# Reviewing a nanobody interface on the serine-protein kinase RsbW

The target is RsbW from the Bacteroidota/Chlorobiota group: MEKINKIRVSSSTKNLAKLRNFIEKNAIDSGIDDSTINQIIMSVDEACTNIIKHAHKFNENETIDVETKSDKGQFKIILMYKGKGFDPNDLSSPDMKEYFNNFKVGGLGVPIMKKFMNKIEYVRLNSDKNFLTLIKYL

The starting nanobody (VHH) is: EVQLVESGGGLVQAGESLRLSCAASGSTDDINAMGWYRQPPGKQREGVAAIMYSGDKYYAESVKGRFAISKANAKNTVYLQMNSLRPEDTAVYYCKVTTDYGGYWGQGTQVTVSS

Modelled complex:
């Protein structure tokens, strides 16, 4: 049976430490070792930084919802946010062309997330809702 | 390289149902997500529903409670059951499959809902 833990923060780099502590606590509660926790935290930091900088453009009125789930040998972090996101698995899509046209050249953290996480899932629904899931196998 | 074949579209009256299917073939071992997008007449393509490799399902607010996404893993097929259809659901519906290596789109199937 999976446990669901949720937090909502305003879109500010000041909240990254709060998010790291939230992720760390839930990962420890799931029996995850320190090395794996560090990989997860680095990946979440990159994802949230991309959301803050590129989707929300530092507008602190925007929010990021973060949920953790642990079941069947997996630890998942689900990020829900509004705005123009991108699919880390499909950088050649028409949505990504528009995304790059609207932002300056810079790292998106995709290599770090793909290096440390076993699966990355993404969907953007109408109403600008984005769901980004980072999955670590245990 | 994933090839997608969509089916199940058509013309129906408001209140009726349709079931879309999308069969994926090729390099399907690394699928991360399967889903449905639609493009209404004169509008931009929008996401409707998705099912993740993990089994999590997501729906656009406009279709919650009316549409249901499901998959048959043995057939690499994703379905969209569309109930209580409305004229505003009229669109070309596209299947999308995302793998570790890229996203793939179907050719689209027309759904037309008359009042």
């Amino acid at each position: 049976m999976e446990k669901i833990n949720k937090i909502r923060v305003s879109s500010s780099t000041k909240n990254l430490a709060k998010l790291r502590n939230f992720i760390e606590k839930n990962a420890i509660d799931s029996g995850i070792d320190d090395s794996t926790i560090n990989q997860i935290i680095m990946s979440v930091d990159e994802a949230c930084t991309n959301i803050i900088k590129h989707a929300h453009k530092f507008n602190e009125n925007e929010t990021i919802d973060v949920e953790t789930k642990s079941d069947k040998g997996q630890f998942k972090i689900i990020l829900m946010y509004k705005g123009k996101g991108f699919d880390p698995n499909d950088l050649s899509s028409p949505d990504m062309k528009e995304y790059f046209n609207n932002f300056k050249v810079g790292g998106l953290g995709v290599p770090i997330m793909k290096k440390f996480m076993n699966k990355i899932e993404y969907v953007r629904l109408n109403s600008d809702k984005n769901f980004l899931t980072l999955i670590k196998y245990l | 390289e994933v090839q997608l074949v969509e089916s199940g579209g058509g013309l129906v009256q408001a209140g009726e149902s349709l079931r879309l299917s999308c069969a994926a073939s090729g390099s399907t071992d690394d699928i991360n997500a399967m889903g449905w997008y639609r493009q209404p007449p004169g509008k931009q393509r929008e996401g409707v529903a998705a099912i993740m490799y993990s089994g999590d399902k997501y729906y656009a607010e406009s279709v919650k409670g009316r549409f249901a996404i499901s998959k048959a893993n043995a057939k690499n097929t994703v379905y969209l059951q569309m109930n209580s259809l409305r004229p505003e659901d009229t669109a070309v519906y596209y299947c999308k499959v995302t793998t570790d290596y890229g996203g793939y789109w179907g050719q689209g199937t027309q759904v037309t809902v008359s009042s």

All structures and effects on binding described here are computed, and nothing has been measured. Residues are numbered sequentially along each chain, with no antibody numbering scheme.

## The site

The nanobody sits against a set of target strands and their neighbouring loops. The strands present a hydrophobic patch, V123 and F131, near the charged residues K76, K119 and E121. One target loop supplies D87, N89 and D90, another supplies N126, and a helix contributes K114.

In the starting design, CDR2 covers E121 and the hydrophobic patch, CDR3 reaches N89, D90, K114 and K119, CDR1 approaches K119, and the framework meets N126. Each round alters the template, meaning the best design so far, and is compared with it.

## The binder loops across the strands and beside D90

Round 1 combines Y to L at position 58 with T to E at position 98, and predicted affinity falls sharply. In the template, binder Y58 rests against target V123 and F131, while binder T98 lies against target N89. The variant cannot be placed reliably, so its contacts are unknown. Leucine may cover the patch less well than a ring, and glutamate may be repelled by target D87 and D90, but the effects cannot be separated. Neither substitution is kept.

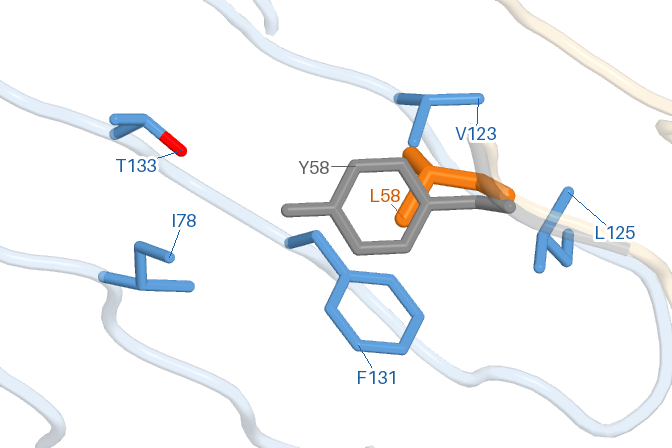
Y to L at position 58 is laid onto the template's pose, with the old side chain gray, the new one orange, and target residues including V123 and F131 blue. These views use one predicted model apiece and draw its polar contacts as dashes; only those that persist from model to model count as bonds in the text.

Round 2, M to K at position 52 with Y to F at position 58, ranks far lower. Binder M52 normally lies across target E121 and V123, sharing the valine with binder Y58. Lysine could in principle pair with E121, but it would also bring a charge to the hydrophobic patch, while phenylalanine keeps the ring and loses the hydroxyl. With no dependable model of the complex, either could be responsible, and the template stands.

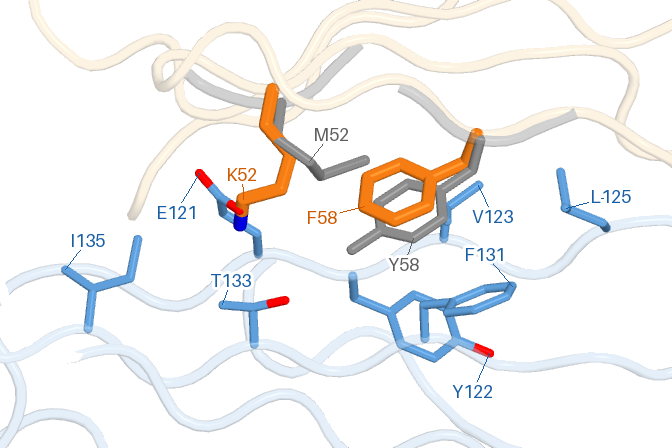
M to K at position 52 and Y to F at position 58 are overlaid on the template's pose near target E121, V123 and F131.

Round 3 substitutes G to F at position 103, and predicted binding is greatly reduced. The backbone of this CDR3 glycine hydrogen bonds to target D90, whereas the variant's placement is uncertain. Glycine permits tight approaches and unusual backbone angles, so a bulky ring plausibly crowds or reshapes the loop. G103 stays.

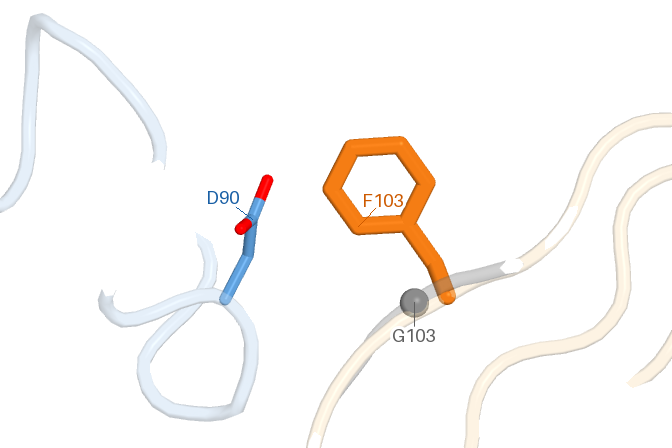
G to F at position 103 is shown with target D90.

Round 4 pairs N to Y at position 32 with G to A at position 102, which is predicted to diminish binding severely. Binder N32 touches target K119 and hydrogen bonds to it, and binder G102 bonds backbone to backbone with target N89. Tyrosine may be too long to reproduce the amide's bond, and even a methyl group could disturb the backbone pairing. No trustworthy structure emerges to distinguish these ideas, and both substitutions are dropped.

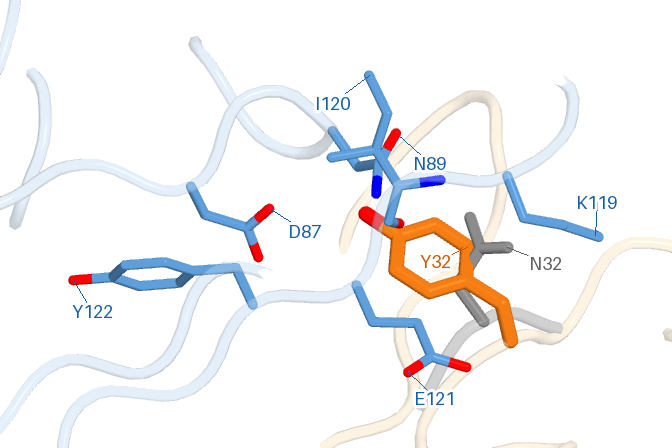
N to Y at position 32 is superimposed on the template's pose, with target residues including K119, I120 and Y122.

## The V123 patch and the N89 loop

In round 5, A to R at position 50 leaves predicted affinity much lower. The small methyl group of binder A50 sits against target V123. The arginine variant has no reliable fit, possibly because a long, charged side chain finds neither room nor enough water there. Alanine is retained.

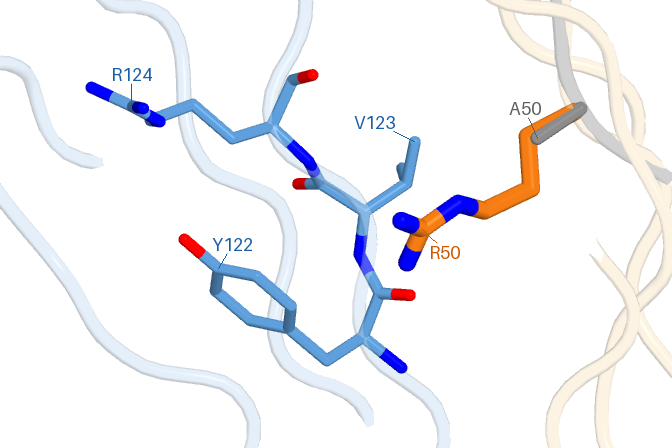
A to R at position 50 is laid onto the template's pose beside target Y122, V123 and R124.

Round 6 tries Y to W at position 58, and the design ranks far below the template. Tyrosine's contacts with target V123 and F131 give way to an uncertain arrangement. This substitution is made alone, so it suggests that aromatic character is not enough: the patch may need tyrosine's particular size, shape or hydroxyl. Y58 remains.

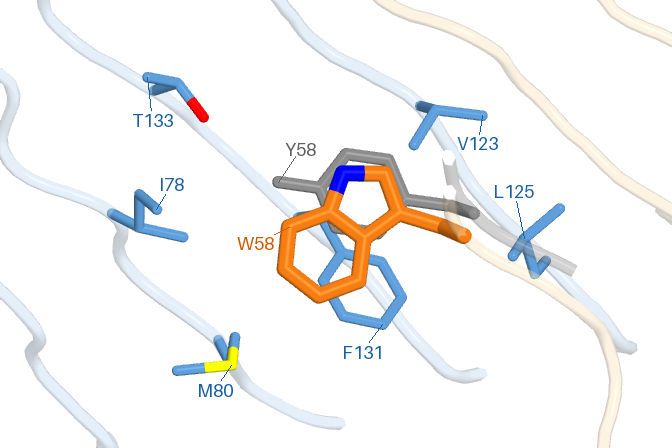
Y to W at position 58 appears among target residues including I78, V123, L125 and F131.

With T to I at position 98 in round 7, predicted affinity falls steeply. Binder T98 meets target N89 in a polar, acidic loop, and the isoleucine's contacts cannot be established. Both residues branch close to the backbone, but isoleucine is larger and has no hydroxyl, which probably suits these surroundings poorly. The template is unchanged.

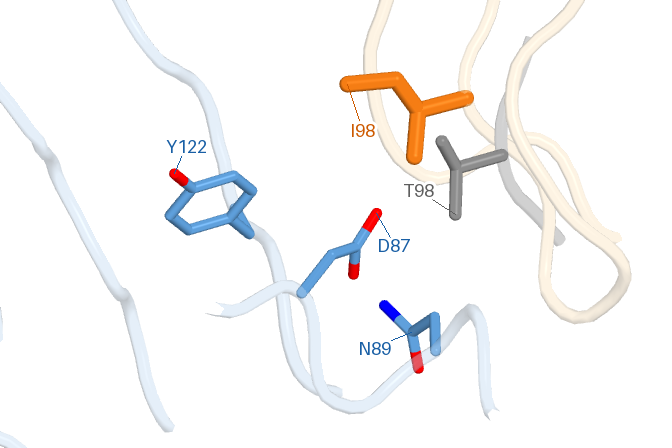
T to I at position 98 is shown with target D87, N89 and Y122.

## CDR2 at target E121

Round 8 makes the substitution S to Y at position 54, and predicted binding is strongly reduced. Binder S54 hydrogen bonds to target E121 through both its backbone and its side chain. The variant gives no credible complex. A likely reason is that tyrosine carries its hydroxyl too far from the backbone to hold the same carboxylate. Serine stays.

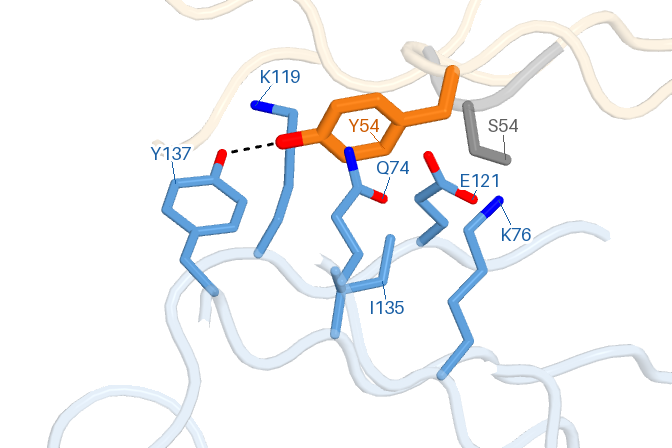
S to Y at position 54 is drawn with target residues including K76, E121 and Y137.

Round 9, Y to D at position 53, also ranks far lower. Binder Y53 lies along target K119 and E121, and its backbone hydrogen bonds to E121. Aspartate removes the broad ring and puts a negative charge near that glutamate, which may outweigh any attraction to K119. Its actual contacts are unresolved, and the starting design remains the template.

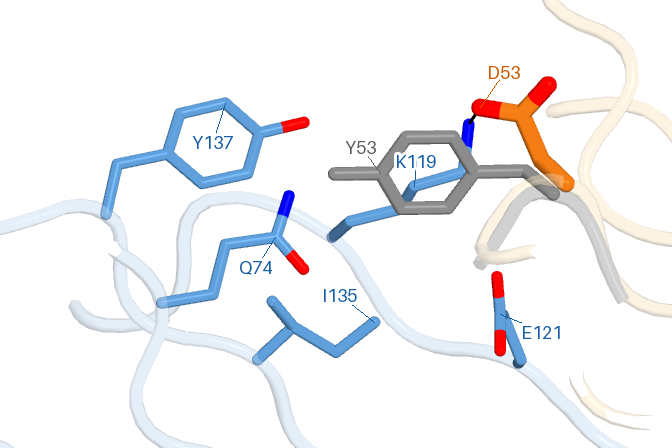
Y to D at position 53 is shown near target K119, E121 and Y137.

## The rim beside target K119 and N89

Round 10 changes D to S at position 30, and predicted affinity rises. Binder D30 only grazes target K119, whereas S30 makes a backbone hydrogen bond to it. Because the bond does not use the serine hydroxyl, the gain may reflect a small shift in how CDR1 sits. This variant becomes the template.

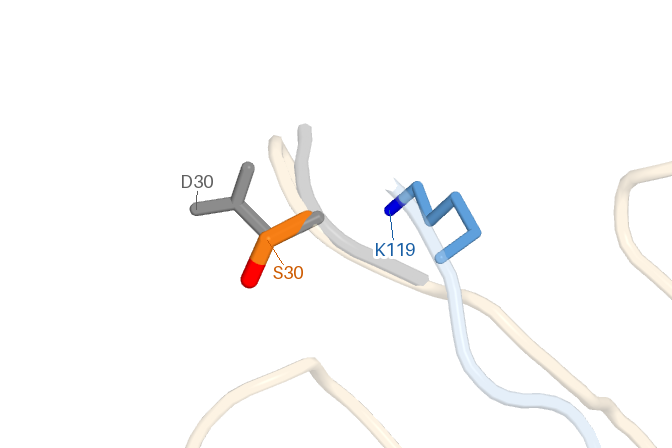
D to S at position 30 is shown with target K119.

Round 11 combines I to A at position 31 with Y to H at position 101, and predicted binding is improved. Before and after, binder position 31 only brushes target K119, and position 101 only brushes target N89, so direct contacts do not explain the result.

The differences lie elsewhere. Binder T98 gains a hydrogen bond to target D87, and the backbone bond from binder G103 to target D90, seen in the starting design, reappears. Meanwhile, binder D56 loses a salt bridge with target K69. Smaller side chains at the rim may let the loops settle differently, though neither substitution can be credited alone. Both are carried forward, along with S30.

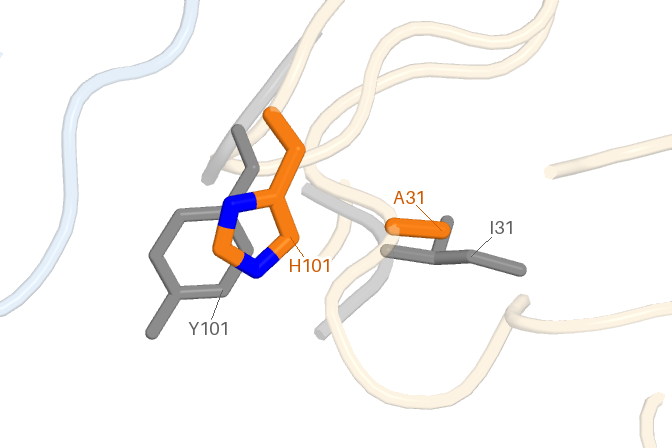
I to A at position 31 and Y to H at position 101 are shown, with no target residue near enough to draw.

## The strand face and its flanks

Round 12 introduces Y to N at position 58 and K to S at position 96, and predicted affinity is far lower. The template has binder Y58 on target V123 and F131, and binder K96 in a salt bridge with target D90. Asparagine offers little hydrophobic surface, and serine has neither lysine's reach nor its charge. Either loss could explain why the variant finds no well-defined position, and both substitutions are discarded.

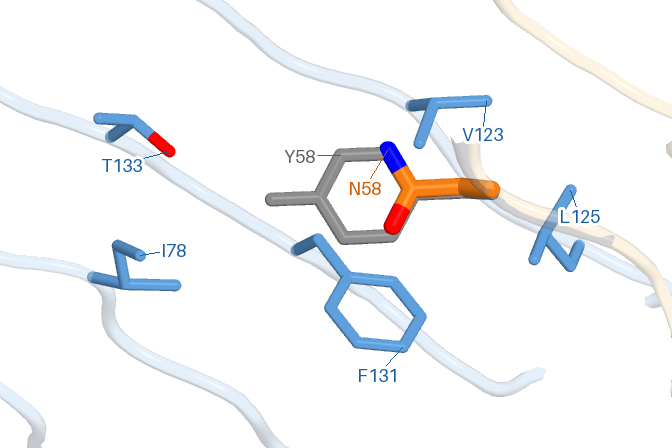
Y to N at position 58 is overlaid on the template's pose near target V123, L125 and F131.

In round 13, A to Y at position 50 is predicted to diminish binding greatly. Alanine's contact with target V123 has no reliable counterpart in the variant. A neutral ring fares poorly here, as the charged arginine does, which points to bulk as the shared problem. A50 is kept.

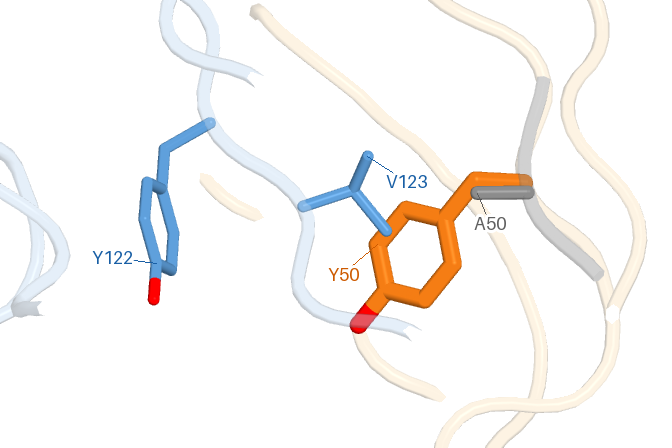
A to Y at position 50 appears beside target Y122 and V123.

Round 14 joins S to N at position 54 with T to Q at position 98, and the pair ranks much lower. In this template, binder S54 hydrogen bonds to target K76 and E121, while binder T98 bonds to target D87 and touches N89. The variant's geometry is uncertain. Both amides are polar but longer than the residues they replace, so polarity alone seems insufficient at one or both positions. Neither is adopted.

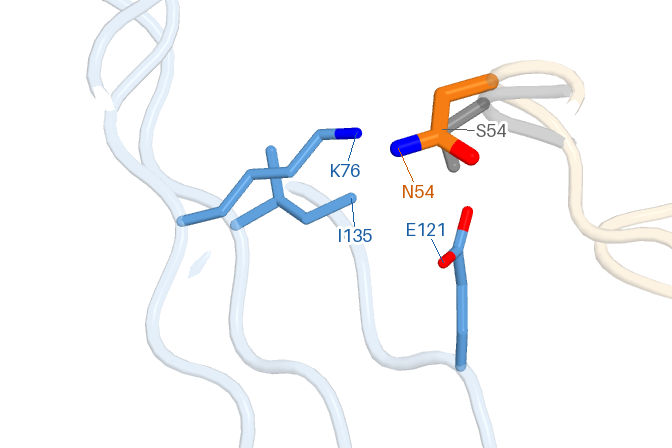
S to N at position 54 is laid onto the template's pose with target K76, E121 and I135.

Round 15 applies S to D at position 30, and predicted affinity is higher. In the current template, binder S30 makes only glancing contact with target K119, and the restored aspartate forms the backbone hydrogen bond. Binder N32 also gains a bond to the backbone of target I120, while binder S54 loses its bond to target K76.

This reverses round 10, so neither residue is inherently preferable. Each time, the favored variant is the one whose backbone reaches K119, which suggests that loop placement matters and depends on the residues at 31, 101 or both. D30 is carried forward.

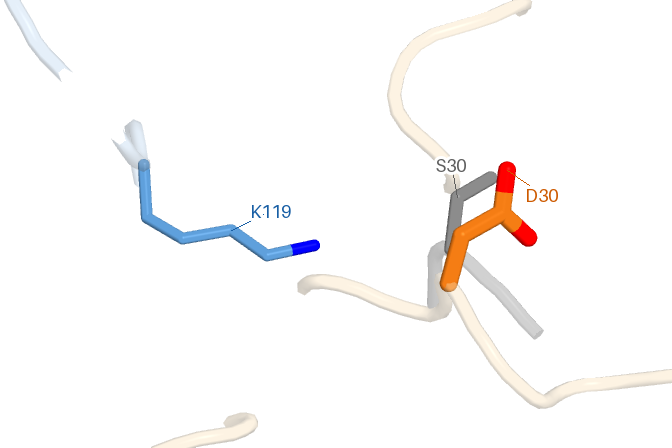
S to D at position 30 is shown with target K119.

## The whole interface

The best design overall comes from round 15: EVQLVESGGGLVQAGESLRLSCAASGSTDDANAMGWYRQPPGKQREGVAAIMYSGDKYYAESVKGRFAISKANAKNTVYLQMNSLRPEDTAVYYCKVTTDHGGYWGQGTQVTVSS

It ranks far higher than the starting design, and its interface is modelled with confidence. The only net substitutions are I to A at position 31 and Y to H at position 101.

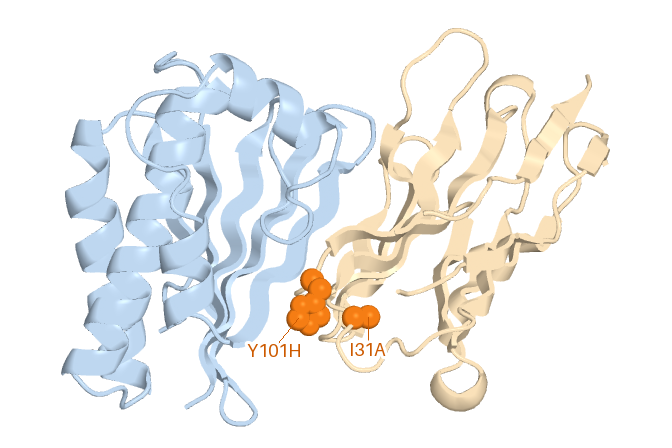
The final complex is shown with the target pale blue, the binder pale orange, and side chains that differ from the start as orange spheres.

At target V123 and F131, the predictions favor a closely fitted, uncharged binder surface: small A50, flexible hydrophobic M52 and tyrosine at 58. Around target E121, they favor the ring of Y53 and the short hydroxyl of S54, with binder D56 pairing with target K76 despite lying near the like charge of E121. Framework E46 and G47 meet target N126, though they are never varied.

Along the target's acidic loop, the favored design has positive K96 bridging D87 and D90, small polar T98 against N89, and glycines at 102 and 103 bonding through their backbones. Target K119 is held by the backbone of binder residue 30, the amide of N32 and the charge of D100, whose backbone also reaches target K114.

The predictions argue against bulk at binder positions 50, 54 and 103, aspartate at 53, tryptophan at 58 and isoleucine at 98. Evidence against changing 32, 52, 96 and 102 is weaker, since it comes only from paired substitutions. Overall, they favor preserving the central contacts and adjusting the rim, where A31 and H101 together with D30 give the highest predicted affinity.